# Mutational analysis of a minibinder against ribosomal protein uL22

Target, bacterial large ribosomal subunit protein uL22: METVSKAIIKYVRISPRKARLVADMVRGMEVFTAVQILRNTNKKGARIVEKAILSAAANARNKESNLDVDNLIISKIFVDVGPTKVWKRFRAGTMGRVFRFRRHHAHLSVFLSKT

Starting binder, 94 residues: GSERERFIRRQVAKIFMFILNLGQDGQDKRDIEVFLEQFRSVARGMTAAERARIRRLLRRLLRRMRREGPRGFKSRRNYRLVRFLIRQLIRLLQ

In silico complex, binder last:
Amino acid sequence: METVSKAIIKYVRISPRKARLVADMVRGMEVFTAVQILRNTNKKGARIVEKAILSAAANARNKESNLDVDNLIISKIFVDVGPTKVWKRFRAGTMGRVFRFRRHHAHLSVFLSKT
Amino acid sequence: GSERERFIRRQVAKIFMFILNLGQDGQDKRDIEVFLEQFRSVARGMTAAERARIRRLLRRLLRRMRREGPRGFKSRRNYRLVRFLIRQLIRLLQ
């Protein structure tokens, strides 16, 4: 398959685990089919993956204006772990006590290819 | 799309959403049985072509899950339950 376009969405506030499940579900699908499923799925991860696919489709159209982007294949889709933000706090008079606030960020990459 | 096309897409989306709920959050076996019974009625109203189309999507999904393994699932148990659900849906769509 020849890669036509890609899109990367950084710093998405969803756990990588949940994003990976959605990504795995649509991998290998035609853009049209994937978007229709995701658009009708009431889950945060579905919105994010839909946005990434649509962004990649727009990029493909910009490169080849006559391209039928709906028939492109989601050839690669993967989730990387983003930076975890940690806030540390200390209290006077003790061996510091660390409070951590973990916020999961994911980076979602989508590649579209011709069949 | 026609009204039939929208109907079929909504059914696929319902299946996809149930799979995500089962895989991400966990559901008990009874929820799977209830879903399958409700879907049986819907499947009886589908044409052979519509059933075949949904079966192809489900088989493709099952193959991807076998290749990727249980990553993204809450547990290996939930992964196995989702695979079971998909196989039962395929049987209902014969």

The site on the target combined a largely helical, nonpolar patch (Leu21, Val22, Met25, Met29, Ile37) with charged neighbours (Arg17, Lys18, Arg20, Asp24, Arg27, Glu30, Lys43). The binder faced it with helix 1, helix 3 and the following loop. All structures and binding outcomes here are computational predictions, not assay results. Every mutation was in the binder, and each variant was compared with its parent, the best design up to that point.

## 1. V12E, G23A, R60E, F73W

Val12 rested on target Ile37 and Phe73 on target Leu21; Gly23 and Arg60 lay at the margin. The variant was predicted to bind far worse and had no reliable pose. A carboxylate against nonpolar Ile37 may have contributed.

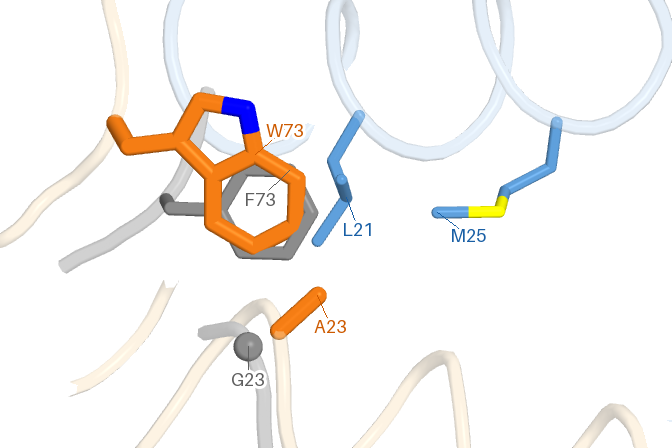
F73W and G23A on the parent's pose near Leu21 and Met25, with old side chains gray, new ones orange and target residues blue. Here and below, any dashes link polar atoms that lie close in one sampled model; only those that persist from model to model count as bonds in the text.

## 2. Q24F, R60F, R64D

Gln24 hydrogen-bonded to target Arg17 and the Lys18 backbone, Arg64 to the backbone of target Asp24 and Arg27, and Arg60 grazed the surface. Following these mutations, predicted binding was greatly reduced, with no credible complex. Asp64 may have been repelled by target Asp24.

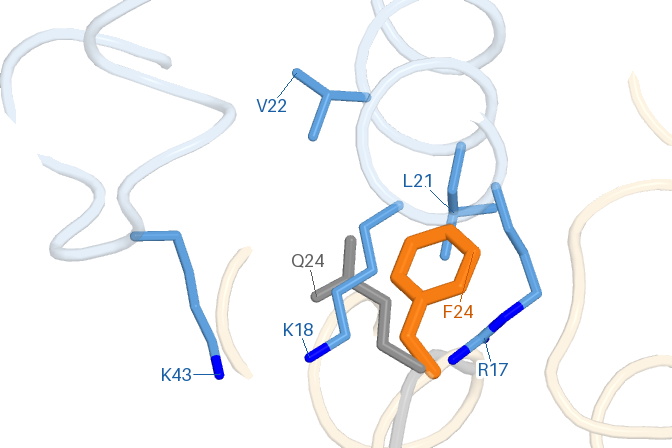
Q24F on the parent's pose near target Arg17, Lys18 and Leu21.

## 3. Q24F, R60Q, K74E

Gln24 lay against target Lys18 and Leu21, while Arg60 and Lys74 made only glancing contact. This combination severely hindered modelled binding and left the pose uncertain. The shared Q24F became a suspect, since phenylalanine cannot make glutamine's side-chain hydrogen bonds.

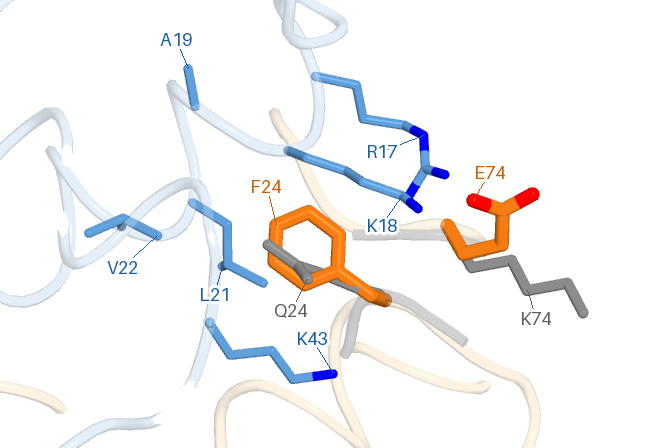
Q24F and K74E on the parent's pose near target Arg17, Lys18 and Leu21.

## 4. L20I, R60I, R64A, G72N

Leu20 touched target Leu21, Val22 and Met25, and Arg64 lay along target Arg27; Arg60 and Gly72 scarcely reached the target. These mutations were predicted to strengthen binding greatly, and the variant became the parent.

Ile20 kept Leu21 and Val22, Ile60 met Met29, and Ala64 met Met25. Asn72 lay against target Arg20 and Leu21 and hydrogen-bonded to Asp24. Better coverage of the methionines and less positive charge near target Arg27 were plausible causes, although no mutation was isolated.

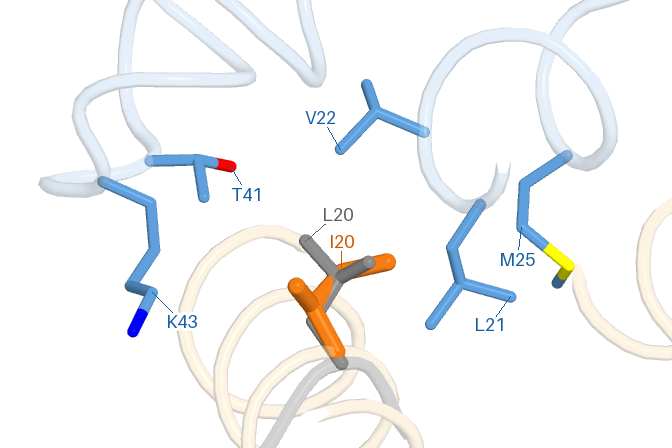
L20I beside target Leu21, Val22 and Met25.

## 5. Q24M, E68R, K74L

Gln24 bonded to the target's Lys18 backbone, Glu68 paired with target Arg27 despite nearby Asp24, and Lys74 brushed target Arg17. Binding was expected to be much weaker than the parent's.

Met24 touched Leu21 and Lys43 without the hydrogen bond, and Leu74 found no stable partner. Arg68 formed a salt bridge with Asp24 but approached Arg27, apparently exchanging one repulsion for another.

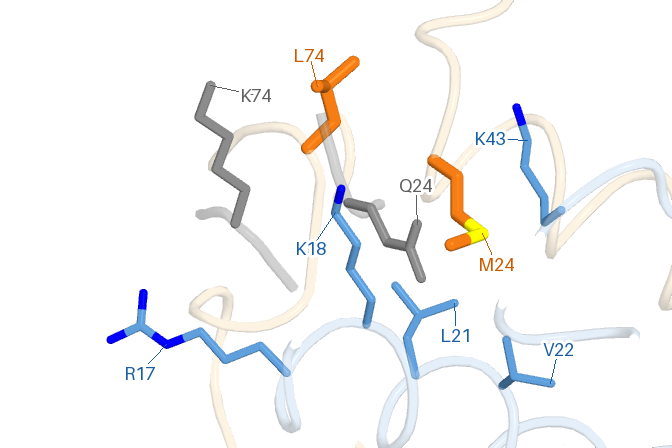
Q24M and K74L near target Arg17, Lys18, Leu21 and Lys43.

## 6. R9H, F16W, D25N, E68R

Phe16 sat among target Met25, Ile37, Leu38 and Thr41, Glu68 paired with target Arg27, and Arg9 and Asp25 were peripheral. The variant was predicted to bind much more poorly, without a dependable pose. Tryptophan may have been too large for the space around Phe16.

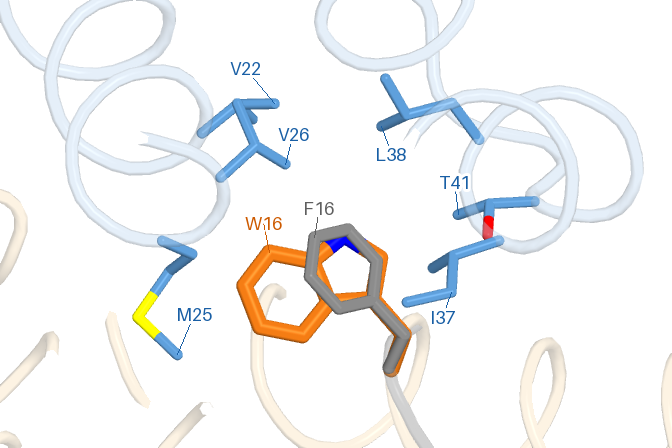
F16W on the parent's pose among target Met25, Ile37, Leu38 and Thr41.

## 7. I20E, Q24R, A64Q, F73V

Ile20, Gln24 and Phe73 all touched target Leu21, and Ala64 touched target Met25. Following the mutations, computed binding fell sharply and no convincing complex emerged. Glu20 probably brought charge onto nonpolar surface, while Arg24 would have faced the target's Lys18 and Lys43.

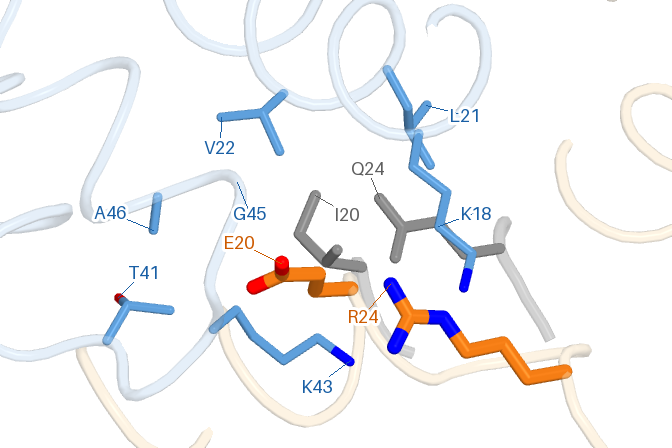
I20E and Q24R on the parent's pose near target Lys18, Leu21, Val22 and Lys43.

## 8. A13V, M17Q, F73W, K74S

Ala13 touched target Asn40, Met17 spanned target Thr41 to Lys43, Phe73 met target Leu21, and Lys74 was marginal. Together these changes strongly hindered predicted binding.

The binder shifted: Val13 reached Ile37, Gln17 bonded to its backbone, Trp73 covered Leu21 and Met25, and Ser74 had no steady partner. Phe16 lost Leu38 and Thr41, but the contacts did not single out a cause.

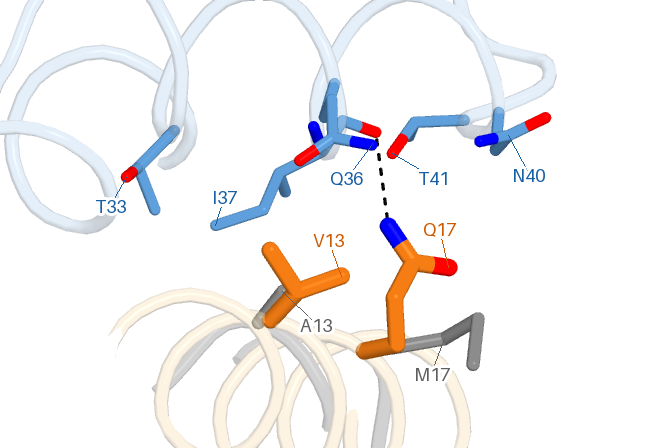
M17Q and A13V near target Ile37, Asn40 and Thr41, with the parent laid onto the new pose.

## 9. E68R, N72S, F73Y

Glu68 paired with target Arg27, Asn72 bonded to target Asp24, and Phe73 rested on target Leu21. These mutations were predicted to weaken binding.

In a shifted pose, Ser72 and Tyr73 both touched Leu21, but the hydrogen bond from position 72 was gone. Arg68 paired with Asp24 while close to the target's Arg20 and Arg27, probably an unfavorable balance of charge.

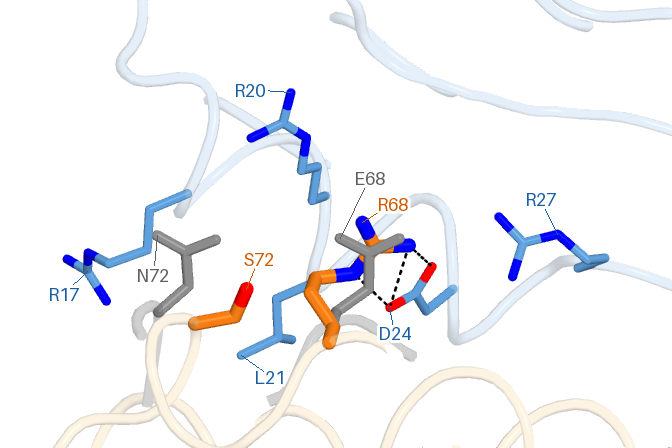
E68R and N72S near target Arg20, Asp24 and Arg27, with the parent laid onto the new pose.

## 10. A13V, M17V, E68S, N72L

Ala13 and Met17 contacted the target's Asn40 to Lys43 stretch, while Glu68 and Asn72 flanked target Asp24. Binding was expected to fall far below the parent's.

The binder moved, placing Val13 on Thr33 and Gln36, Val17 on Asn40 and Leu72 on Leu21; Ser68 bonded to Asp24. Phe16 gained Met29 but left Met25, Leu38 and Thr41, which may have loosened the nonpolar core.

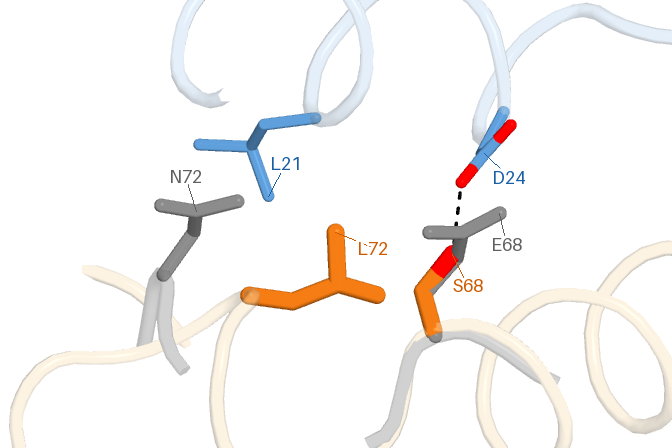
N72L and E68S near target Leu21 and Asp24, with the parent laid onto the new pose.

## 11. R9Q, F16Y, L61D, N72L

Phe16 and Leu61 shared target Met25, Asn72 bonded to target Asp24, and Arg9 was peripheral. The variant was predicted to bind far worse and could not be placed reliably. Burying an aspartate against the methionines was a likely cost, as perhaps was the hydroxyl of Tyr16.

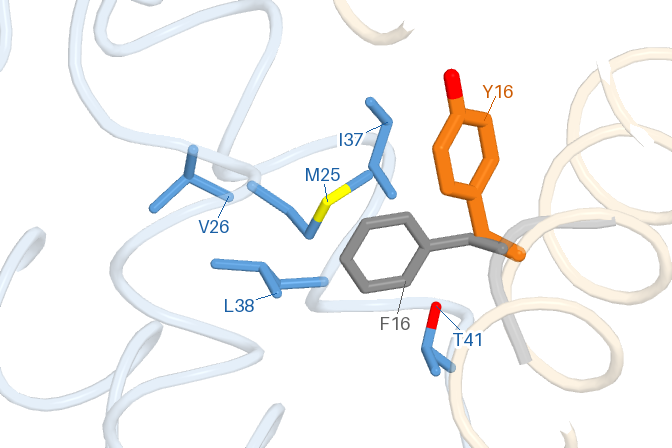
F16Y on the parent's pose among target Met25, Ile37 and Leu38.

## 12. R9K, F16Q, N72H

Arg9 skirted target Gln36 and Asn40, Phe16 covered target Met25 and Ile37, and Asn72 bonded to target Asp24. Following these mutations, modelled binding was greatly reduced and the pose unresolved. Glutamine was probably too polar to replace the ring.

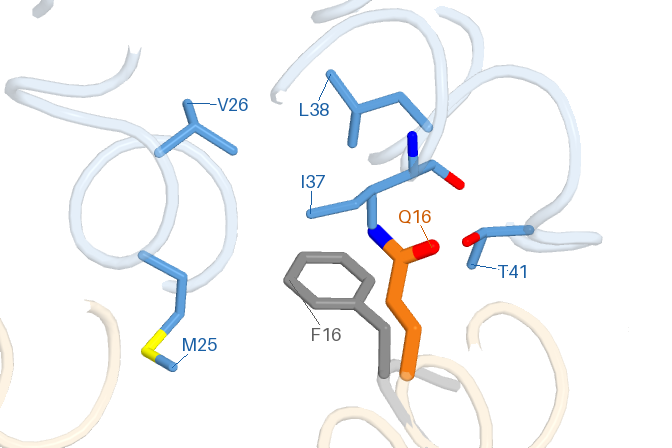
F16Q on the parent's pose among target Met25, Ile37 and Leu38.

## 13. V12D, L61D, A64R

Val12 grazed target Ile37, Leu61 touched target Met25 and Met29, and Ala64 touched Met25. This set severely hindered predicted binding, giving no trustworthy complex. All three changes put charge beside nonpolar surface, a probable explanation.

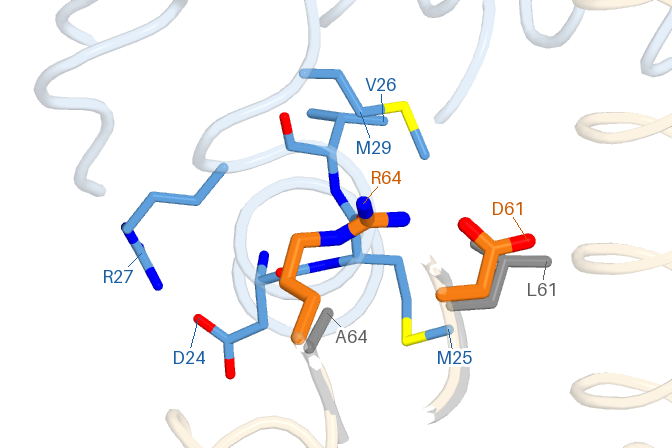
L61D and A64R on the parent's pose near target Met25, Arg27 and Met29.

## 14. M17F, Q24P, R67M, N72H

Met17 lay along target Thr41 to Lys43, while Gln24, Arg67 and Asn72 hydrogen-bonded to target Lys18, Arg27 and Asp24, respectively. The mutations were predicted to weaken binding greatly, and no pose was secure. Those bonds were put at risk, and proline may have distorted helix 1.

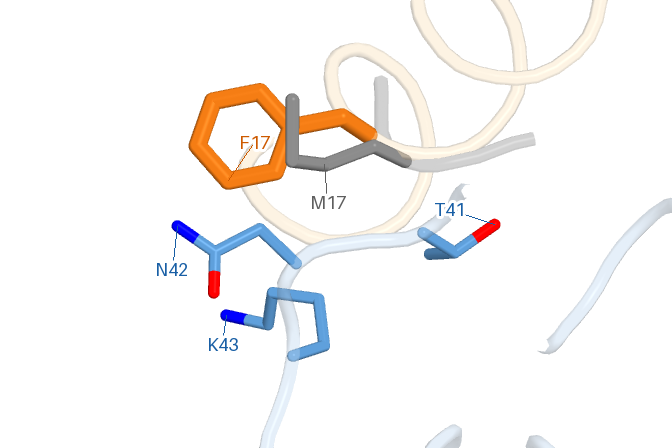
M17F on the parent's pose beside target Thr41, Asn42 and Lys43.

## 15. I20L, L57K, N72S

Ile20 touched target Leu21 and Val22, Leu57 touched target Ile37, and Asn72 bonded to target Asp24. Expected binding was far weaker than the parent's, with no reliable pose. Because the starting design had accommodated Leu20, lysine against Ile37 seemed a likelier cause.

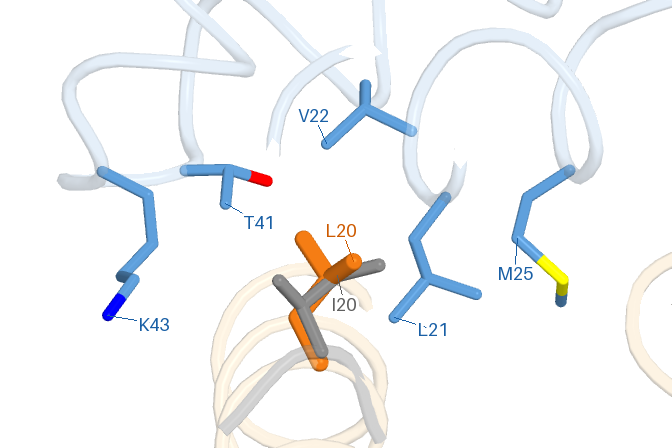
I20L on the parent's pose near target Leu21, Val22 and Met25.

## 16. A13V, I19L, F73Y

Ala13 touched target Asn40, Ile19 only brushed target Met25, and Phe73 rested on target Leu21. The variant was predicted to bind far better and became the parent.

The pose shifted, with Val13 on Ile37, Leu19 on Met25 and Tyr73 across Leu21 and Met25. Phe16 exchanged Leu38 and Thr41 for Met29. Fuller enclosure of Met25 may have explained the gain. A13V and F73Y had appeared in poorer variants, so the benefit could have come from I19L or from the combination.

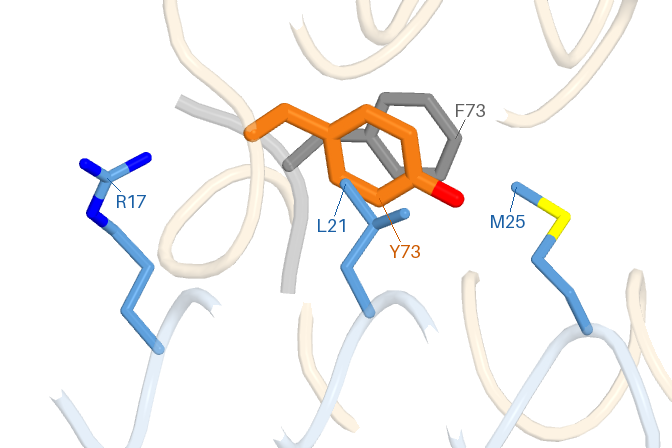
F73Y beside target Arg17, Leu21 and Met25.

## 17. R9K, F16L, A64R, R71Q

Arg9 lay on target Phe32 and Thr33, Phe16 on target Met25, Met29 and Ile37, and Ala64 on target Asp24; Arg71 neighboured target Arg20. Following these mutations, predicted binding dropped steeply.

Lys9 paired with Glu30 and Gln71 merely grazed Arg17. Leu16 lost Met25, while Arg64 bonded to the Asp24 backbone but crowded Arg27. Poorer packing and renewed repulsion probably outweighed the new polar contacts.

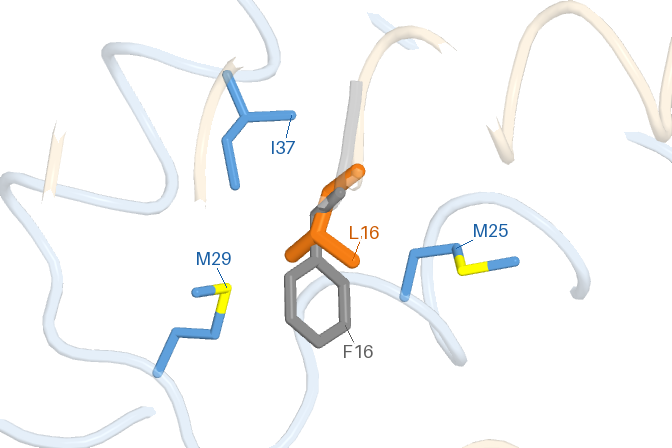
F16L among target Met25, Met29 and Ile37.

## Final design and requirements of the site

Variant 16 was best overall, with a confidently modelled interface and far stronger predicted binding than the starting design. It carried A13V, I19L, L20I, R60I, R64A, G72N and F73Y.

Final binder: GSERERFIRRQVVKIFMFLINLGQDGQDKRDIEVFLEQFRSVARGMTAAERARIRRLLRILLRAMRREGPRNYKSRRNYRLVRFLIRQLIRLLQ

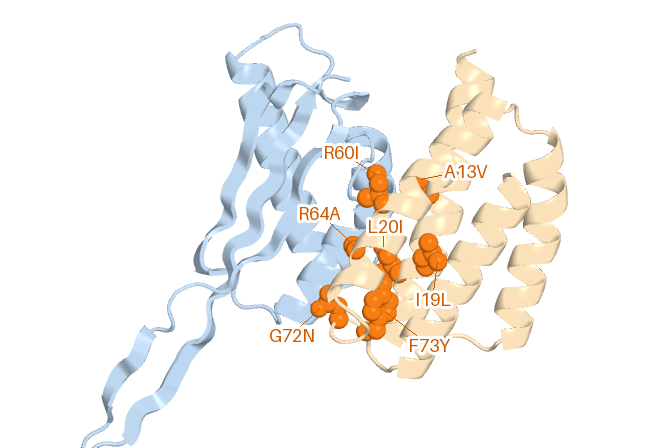
The final complex, with the target pale blue, the binder pale orange and side chains differing from the start as orange spheres.

The predictions favored nonpolar enclosure of target Met25, here by binder Phe16, Leu19, Ile20, Leu61 and Tyr73. Aliphatic side chains at binder positions 12, 13, 17 and 57 extended this coverage over target Met29 and Ile37. Phenylalanine at 16 outperformed every alternative tried, although mutations always came in groups, so all such preferences remain inferences.

At the rim, the predictions favored uncharged Ile60 and small Ala64 near target Arg27 and Asp24, with Gln24 and Asn72 retained beside target Leu21 and Arg20. Binder Asp25 and Arg53 supplied salt bridges to target Lys43 and Glu30. Some like-charge neighbours were tolerated, but the predictions argued against arginine at binder positions 64 and 68, polar replacements for Phe16, and charge at the nonpolar positions 12, 20, 57 and 61.